# A nanobody against an aminoglycoside acetyltransferase

The target is an aminoglycoside N(3)-acetyltransferase from Halanaerobiales: MKEEKLIKQSKEPITKKSLIKDLKQLNLEGEVVIVHSALSKLGWVCGGAVALIEALQEVITKEGTLIMPAHSGDYSEPKYWENPPVPESWYQIIREEMPAYRPEITPTRGLGVTPEIFRKFPDVIRSDHPCLSFSAWGKEAKAITADHKLDYALGDNSPLAKIYERKGKALLIGVGHDSNTSLHLAEYRADHDLRIKIFGSPIIKNGKKIWAKYQDIEFNDDLFSAIGSEYESKYQYSTARTGLTEAKLFDQKEMVDFAVSWLEKRKQ

The starting nanobody, numbered sequentially along its chain: EVQLVESGGGLVQAGESLRLSCAASGSTYPILRGGWYRQPPGKQREGVAAIAGSTWIKYAESVKGRFAISKANAKNTVYLQMNSLRPEDTAVYYCKVFIGGRDYWGQGTQVTVSS

Folding the sequences together gives this model.
């Protein structure tokens, strides 16, 4: 039904070549770009996620850097799970039995097919955070994914901060700001109410699987659509029709700095 | 229980420098965010500088290029280096830190800059 509907809505297939043509309008060559996409919004894509990833690699080139979230939300503390929750009697079993995070094999969760395929691409490097990792390809990939600490995983020492320091871009293809992971960086920086919680994940330490405890903030991405809508009303940003949808390209530093001010003003 | 100890204030001549310190004790958590605020005589309290992590810093326009905020995580301490001081910098300076899931304010330290 879903694929059949896409075919009926299309005059022609979306291809790697047509995606390259569309994405070239955004002037991505040599840029550091974190990408969020909904593959199904592009239309019927010949070659699926592989075609999209290769098109992005071609327009960014090896002189730039392509980043995607590679989160594994089920590699986390079960007492906080909500969609769905598990019975409390399972918590200790899960902590004891969950296999350790391994960047080569641990699947992504809840990010769609494109990040899952991207992490398996040649020359893609994945950061070490068991729950909130990132995958990267290109010139700055090693530096951006290096030393991804357990504590404050999306904060000032994370891949998001390293993209910020490089004046990187955030690219949204057929998705809204509720998917805009870069806005989490503003949550750490803004002078607003935060809650610190103790999280846990299975990691390998000294050759042995352990349950590592660490601290982080309680995220509130419910605000991101409102932040993004106001940002778009006040700032210029690049767009391109991309397949059957629109790609929007944002200056990550400018957007995060706006979000910090927005969060601080909302507290007042 | 977290306690903040501010130090480094005093009376100086215009053009001189001071360094304020704000040390947090009583928490096993590091400072996530640090900041300095000031209340000039007869005026509302205003933000001066903020720091998150080791590299993200924001300044009020009136102090840019003269003041420098920093953080020493090993000591759970936030600093404000104040250079080229002016009489209008005269105020009670307060640190504010987010640590252990809460905001805490220091007691305030007087900075007086004479002509």
């Amino acid at each position: 039904m879903k694929e059949e509907k896409l075919i009926k809505q299309s005059k022609e297939p979306i291809t790697k070549k047509s995606l390259i043509k569309d994405l070239k309008q955004l002037n991505l060559e040599g840029e550091v770009v974190i990408v969020h996409s909904a593959l199904s919004k592009l239309g019927w894509v010949c070659g699926g996620a592989v075609a999209l990833i290769e098109a992005l690699q071609e327009v960014i080139t090896k002189e730039g850097t392509l980043i995607m979230p590679a989160h594994s939300g089920d590699y986390s503390e079960p007492k906080y799970w909500e969609n769905p929750p598990v019975p409390e009697s399972w918590y200790q079993i899960i902590r004891e039995e969950m296999p350790a995070y391994r960047p080569e094999i641990t699947p992504t969760r809840g990010l769609g097919v494109t990040p899952e395929i991207f992490r398996k691409f040649p020359d893609v490097i994945r950061s070490d955070h068991p729950c909130l990792s990132f995958s990267a390809w290109g010139k700055e990939a090693k530096a951006i994914t290096a030393d991804h600490k357990l504590d404050y995983a999306l904060g000032d020492n994370s891949p998001l901060a390293k993209i910020y320091e490089r004046k990187g871009k955030a690219l949204l293809i057929g998705v809204g700001h509720d998917s805009n992971t870069s806005l989490h960086l503003a949550e750490y920086r803004a002078d607003h109410d935060l809650r610190i919680k103790i999280f846990g994940s299975p990691i390998i330490k000294n050759g042995k699987k352990i349950w590592a405890k660490y601290q982080d903030i309680e995220f509130n991405d419910d605000l991101f659509s409102a932040i993004g809508s106001e940002y778009e009303s006040k700032y210029q940003y690049s767009t391109a029709r991309t397949g059957l949808t629109e790609a929007k390209l944002f200056d990550q530093k400018e957007m995060v700095d706006f979000a910090v001010s927005w969060l601080e003003k909302r507290k007042q | 229980e977290v306690q903040l100890v501010e130090s480094g204030g005093g009376l100086v001549q215009a053009g001189e420098s001071l360094r304020l310190s704000c040390a947090a004790s009583g928490s096993t958590y590091p400072i996530l965010r640090g900041g300095w605020y000031r209340q000039p005589p007869g005026k509302q309290r205003e933000g001066v500088a903020a720091i998150a992590g080791s590299t993200w810093i924001k300044y009020a326009e009136s102090v840019k290029g003269r003041f420098a905020i920093s953080k020493a995580n090993a000591k759970n301490t936030v600093y404000l280096q104040m250079n080229s001081l002016r009489p209008e910098d005269t105020a009670v300076y307060y640190c504010k830190v987010f640590i252990g899931g809460r905001d805490y304010w220091g007691q305030g330290t007087q900075v007086t800059v004479s002509s």

The target site combines loop residues such as Tyr152, Asp156 and Ala190 to His192, helix residues such as Tyr164, Glu165, Arg189, Val260 and Glu264, and the strand residues Ile196 and Gln215. Structures and outcomes alike are computed, with each replacement's effect inferred from a predicted complex and nothing measured.

Every replacement is in the binder and is made on the running best, initially the starting nanobody.

## Contacts across the three CDRs

Problem: What happens when Tyr29 to Phe is made in CDR1?

Solution: The mutant ranks lower and is dropped. Both rings rest against the target's Gln215, so the contacts do not explain the difference. The missing hydroxyl may matter beside this polar residue.

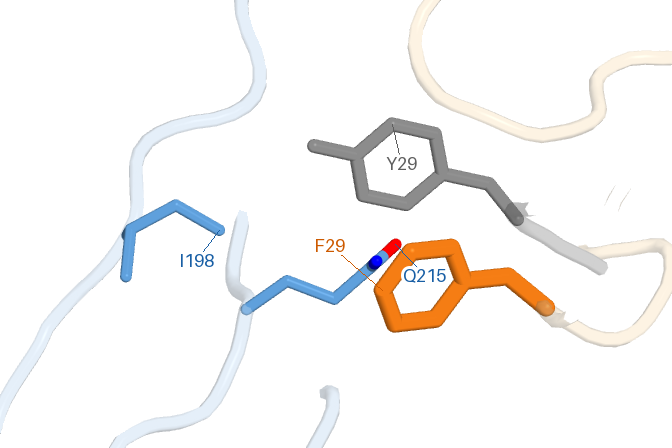
Tyr29 to Phe near the target's Ile198 and Gln215, with the old side chain gray, the new one orange and target residues blue. Only one of the repeated predictions is pictured each time, with dashes for its possible hydrogen bonds; some don't hold up in repeat predictions, and the text doesn't count them.

Problem: How does Asp103 to Tyr, in CDR3, fare?

Solution: It scores about level with the running best and is not kept. Aspartate lies near the target's similarly charged Asp191 and Asp193, whereas tyrosine hydrogen-bonds to the His192 backbone and lies against Leu194. The binder's Arg33 also rearranges, gaining a salt bridge to the target's Glu264 but losing its bond to Ala190. Attractive new contacts need not add up to a gain.

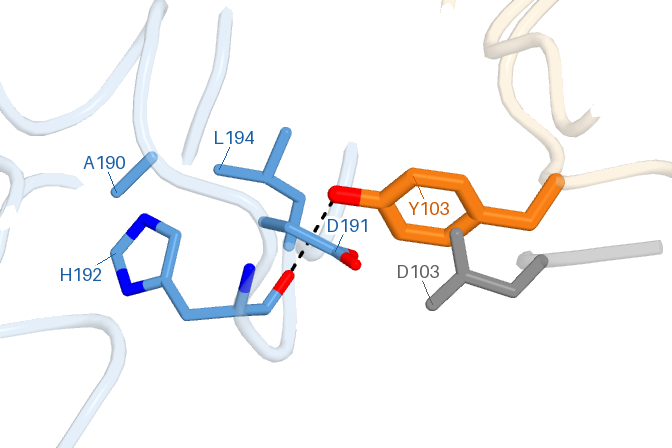
Asp103 to Tyr beside the target's Asp191, His192 and Leu194.

Problem: What follows from Gly53 to Tyr in CDR2?

Solution: A much weaker binder is expected, and the glycine stays. It only grazes the target's Asp156, yet with tyrosine the model cannot place the nanobody reliably. There may be no room for a ring here.

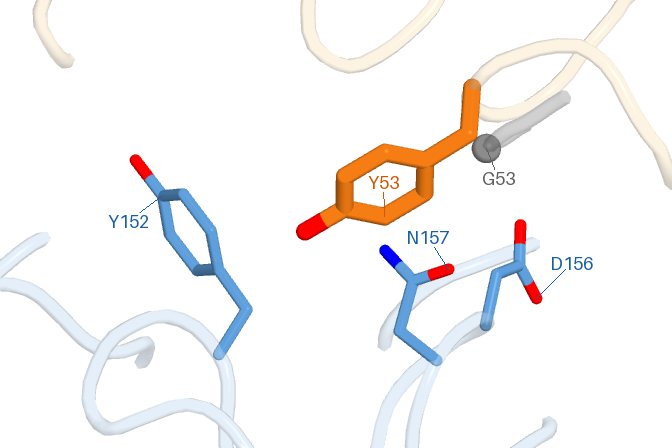
Gly53 to Tyr with the target's Tyr152, Asp156 and Asn157.

Problem: How do Gly34 to Ala in CDR1 and Ser54 to Asp in CDR2 perform together?

Solution: The mutant comes out ahead in the prediction and becomes the running best. Neither position holds a lasting contact with the target, before or after. Elsewhere, the binder's Lys96 is no longer close to the target's similarly charged Lys267. An indirect effect on loop shape is plausible, but neither replacement can be credited alone.

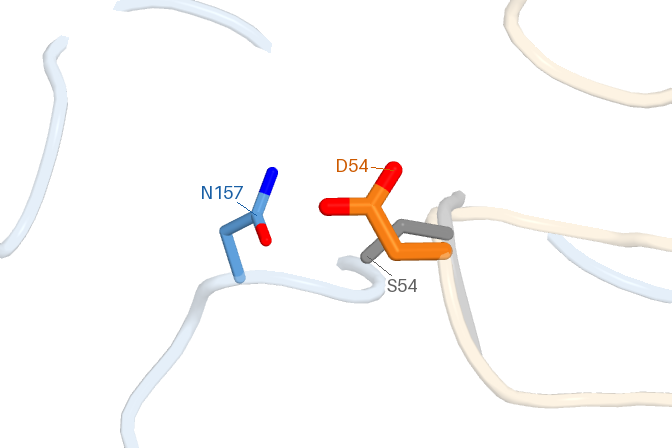
Ser54 to Asp near the target's Asn157.

Problem: What is the effect of Ala34 to Gly in CDR1 with Trp56 to Tyr in CDR2?

Solution: Predicted affinity decreases sharply, so both are discarded. Tryptophan sits against the target's Tyr164, Arg189 and Val260 and hydrogen-bonds to Tyr164; the smaller tyrosine loses Tyr164 altogether. CDR1 gains some packing, but hydrogen bonds from the binder's Arg33 and Tyr37 to the target's His192 and Asp191, respectively, disappear. Position 34 still makes no lasting contact, though its reversal could share the blame.

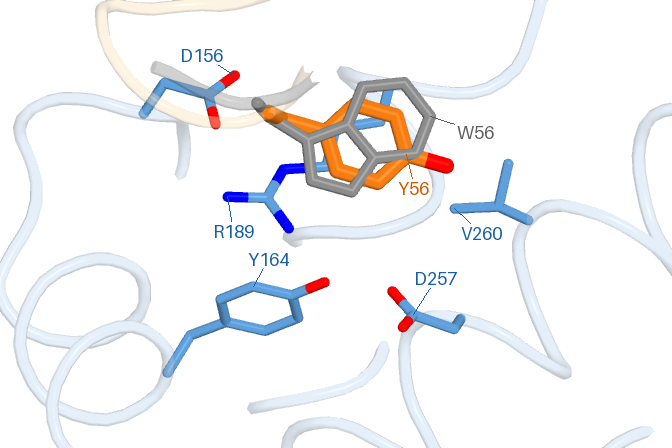
Trp56 to Tyr among the target's Tyr164, Arg189 and Val260.

## Around the target's Asp191 loop

Problem: Where does Lys96 to Asn, in CDR3, rank?

Solution: It ranks far lower and is set aside. Lysine forms a salt bridge with the target's Asp191, which the shorter, neutral asparagine scarcely reaches. This acid appears to need a positive partner of sufficient length.

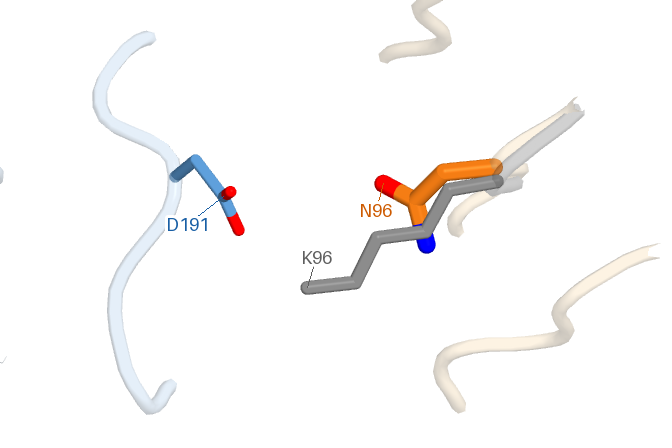
Lys96 to Asn opposite the target's Asp191.

Problem: What does Arg33 to Ile do in CDR1?

Solution: The mutant scores far below the running best, so arginine remains. Arginine hydrogen-bonds to the target backbone at Ala190 and His192 and leans on Ala190 and Leu194. Isoleucine's side chain cannot donate such bonds, which probably explains why no dependable binding orientation emerges.

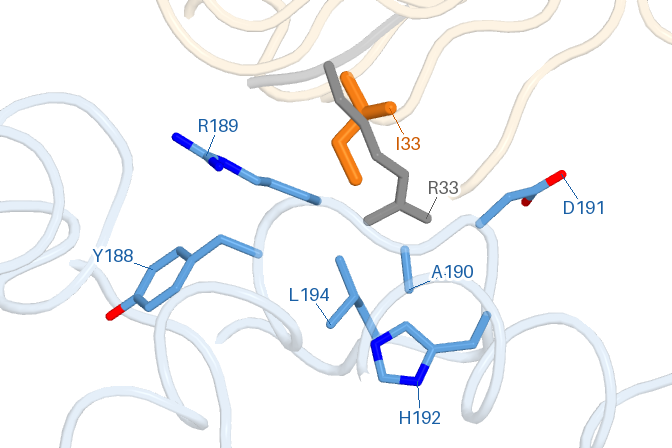
Arg33 to Ile beside the target's Ala190, His192 and Leu194.

Problem: What if Arg33 to Ile is paired with Phe98 to Val in CDR3?

Solution: This mutant also falls far behind in the prediction and is dropped. Isoleucine merely brushes the target's Arg189. Phenylalanine covers the hydrophobic Leu194 and Ile196, while valine hardly reaches Ile196. New CDR1 contacts do not compensate. Since the isoleucine is so costly alone, the valine's share is unknown.

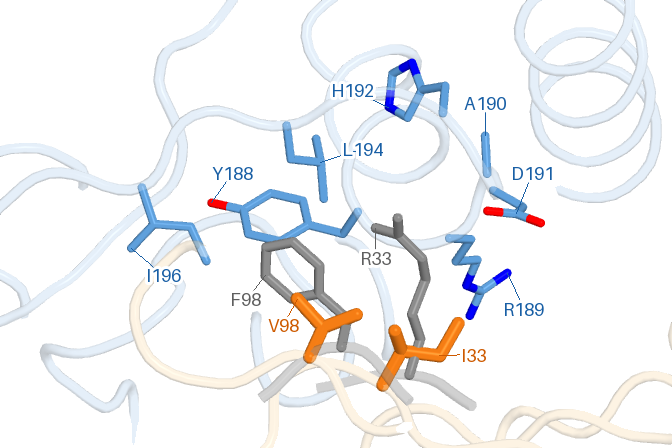
Arg33 to Ile and Phe98 to Val with the target's Arg189, Leu194 and Ile196.

## CDR1 and the target's Gln215

Problem: How does Tyr29 to Ser compare?

Solution: Predicted affinity increases, and this mutant becomes the running best. Serine gives up the ring's packing against the target's Gln215 and makes only glancing contact, so contacts do not account for the gain. With phenylalanine ranking below tyrosine, one inference is that this position prefers polarity and has little use for a ring.

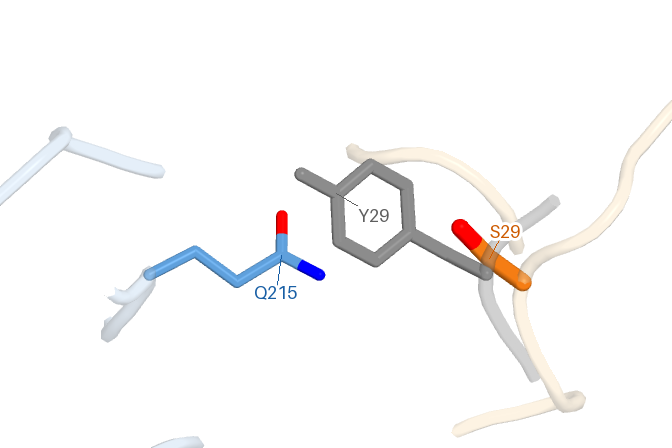
Tyr29 to Ser next to the target's Gln215.

## CDR2 and the loops alongside it

Problem: What comes of Trp56 to Gln?

Solution: It ranks much lower, and tryptophan is retained. In the running best, tryptophan hydrogen-bonds to the target's Tyr164 and Asp257 while nestling against Tyr164, Arg189 and Val260. Glutamine yields no reliable placement. It can form hydrogen bonds too, so the broad aromatic surface is probably what is missed.

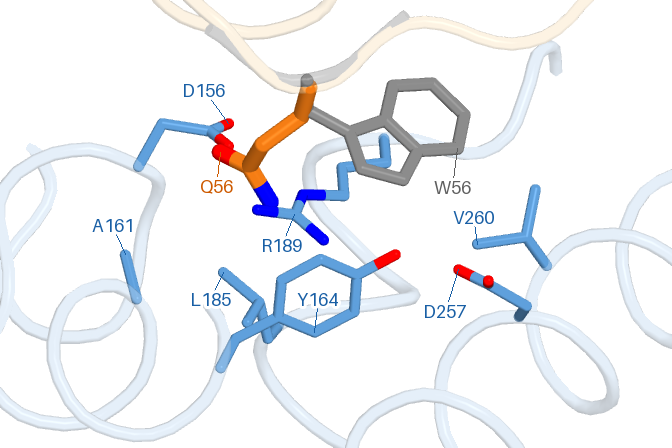
Trp56 to Gln, overlaid on the earlier design's pose, with the target's Tyr164, Arg189, Asp257 and Val260.

Problem: How does Trp56 to Asp fare with Gly101 to Val in CDR3?

Solution: The pair is expected to give a far weaker binder and is not kept. The model finds no convincing arrangement. Aspartate removes the ring and would bring negative charge toward the target's Asp257. Gly101 only skims the target's Ile196, and the effect of valine there cannot be separated out.

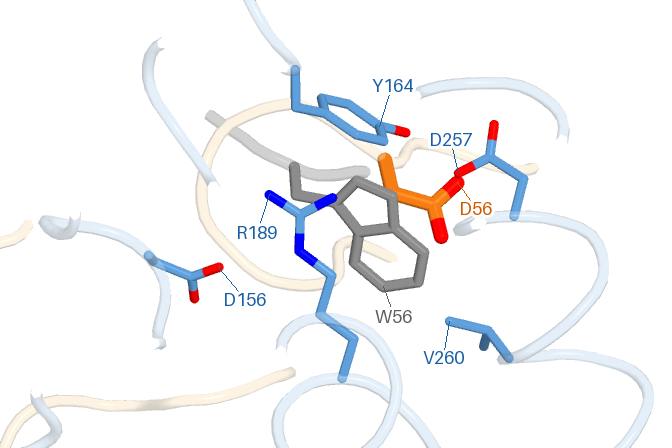
Trp56 to Asp amid the target's Tyr164, Arg189, Asp257 and Val260.

Problem: What results from Arg33 to Ser with Gly53 to Ala?

Solution: The mutant scores far below the running best, which stands. Its placement is uncertain. Serine is probably too short to reproduce arginine's bonds to the target backbone, so this says little about whether alanine fits at 53.

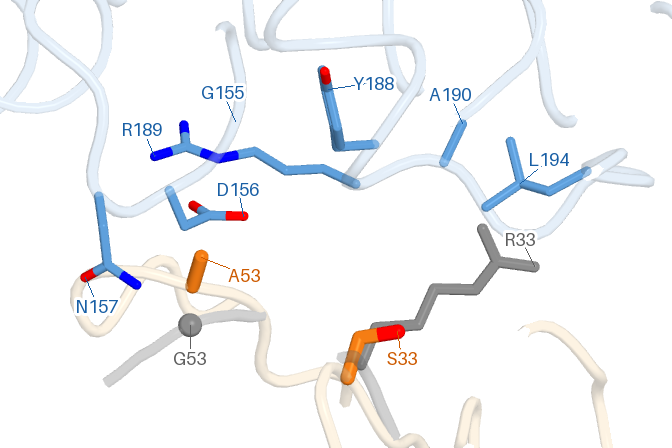
Arg33 to Ser and Gly53 to Ala, overlaid on the earlier design's pose, near the target's Asp156 and Ala190.

Problem: And Arg33 to Trp with Gly53 to Asp?

Solution: Predicted affinity decreases steeply, and neither is adopted. Again no trustworthy pose appears. Tryptophan has bulk but lacks arginine's charge and multiple hydrogen-bond donors, while aspartate could repel the target's Asp156. Either or both may be responsible.

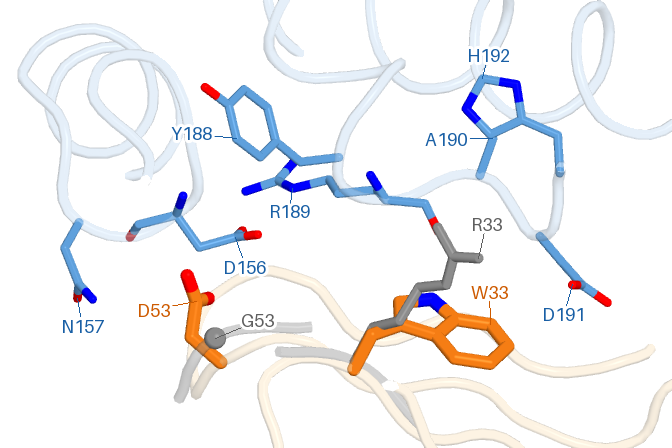
Arg33 to Trp and Gly53 to Asp, overlaid on the earlier design's pose, beside the target's Asp156, Ala190 and His192.

Problem: How does Gly53 to Arg do alone?

Solution: It comes out far behind in the prediction and is discarded. Yet arginine presses against the target's Asp156, hydrogen-bonds to its backbone and forms a salt bridge with Glu165. These contacts do not explain the loss. Taken with the tyrosine result, it suggests that the loop needs glycine's small size or backbone flexibility.

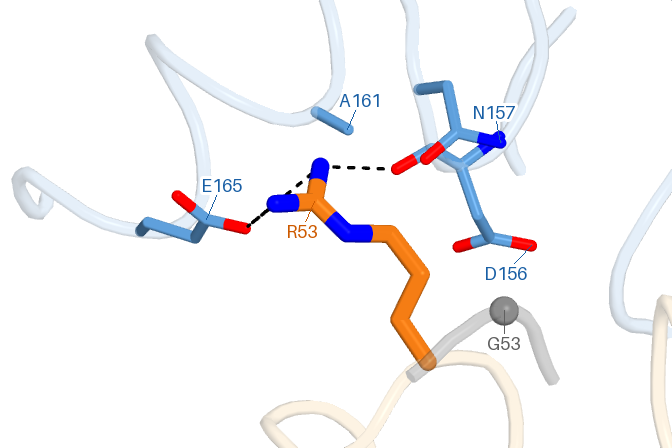
Gly53 to Arg with the target's Asp156 and Glu165.

Problem: What about Arg33 to Gln with Gly53 to Lys?

Solution: The mutant ranks far lower, leaving the running best unchanged. No settled pose is found. Glutamine is shorter than arginine and neutral, and lysine puts another long side chain at 53. Both positions have been sensitive to single replacements, so either could suffice.

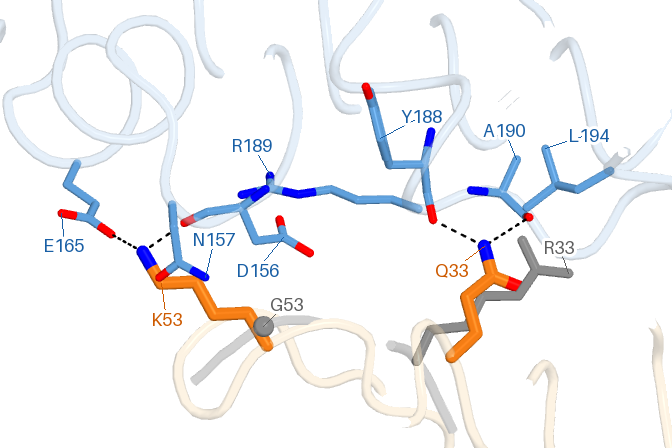
Arg33 to Gln and Gly53 to Lys near the target's Asp156, Glu165 and Ala190.

Problem: What do Ser29 to Arg in CDR1 and Ala52 to Val in CDR2 yield?

Solution: A much weaker binder is expected, and the pair is dropped. Position 29 still only grazes the target's Gln215, and valine rests on the target's Arg189 as alanine does. The contacts offer no explanation, though the branched valine might crowd its surroundings.

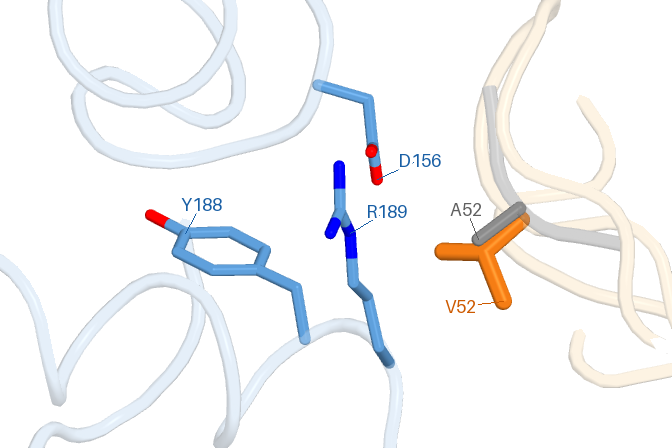
Ala52 to Val beside the target's Asp156, Tyr188 and Arg189.

Problem: How does Arg33 to Gly with Ala52 to Ser perform?

Solution: It scores far below the running best and is not carried forward. The nanobody shifts, and both Ser52 and the Gly53 backbone hydrogen-bond to the target's Asp156. However, position 33 loses its hold, and the binder's Phe98 leaves the target's Leu194. Losing arginine is the likely cause, although serine is untested alone.

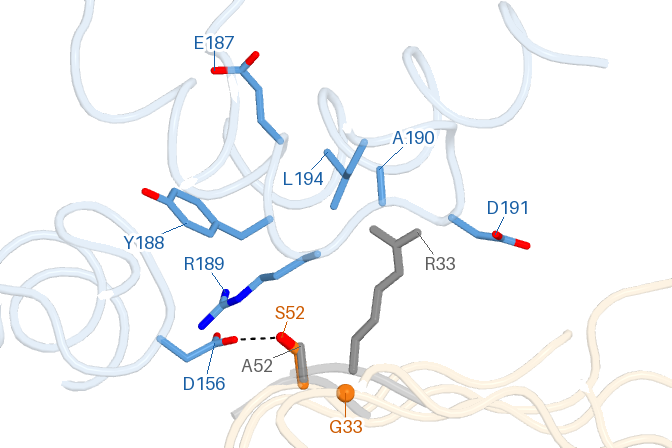
Arg33 to Gly and Ala52 to Ser with the target's Asp156, Arg189 and Ala190.

## What this target wants

The best design overall carries Tyr29 to Ser, Gly34 to Ala and Ser54 to Asp: EVQLVESGGGLVQAGESLRLSCAASGSTSPILRAGWYRQPPGKQREGVAAIAGDTWIKYAESVKGRFAISKANAKNTVYLQMNSLRPEDTAVYYCKVFIGGRDYWGQGTQVTVSS

It ranks far higher than the starting nanobody, and its predicted interface is moderately confident.

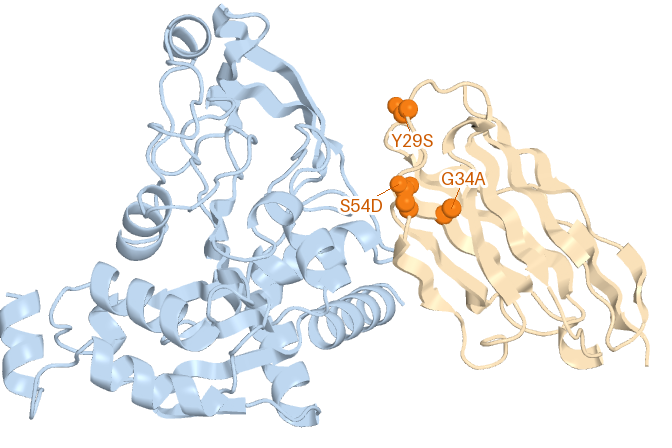
The final complex, with the target pale blue, the binder pale orange and side chains that differ from the start as orange spheres.

The predictions favor three binder anchors: Arg33 to hydrogen-bond with the target backbone at Ala190 and His192, Lys96 to pair with Asp191, and the large aromatic Trp56 against Tyr164, Arg189 and Val260. Supporting contacts, not tested individually, join the binder's Leu32 to Tyr152, Tyr37 to Asp191, Ala52 to Arg189, Thr55 to Glu165, Lys58 to Glu264, and Phe98 to Leu194 and Ile196.

Around these, the predictions favor a small polar serine at binder position 29, glycine at 53, and Ala34 with Asp54 as a pair. They disfavor shortening or neutralizing the two charged anchors, shrinking Trp56, placing phenylalanine at 29, and putting a large side chain at 53, even one that makes new contacts.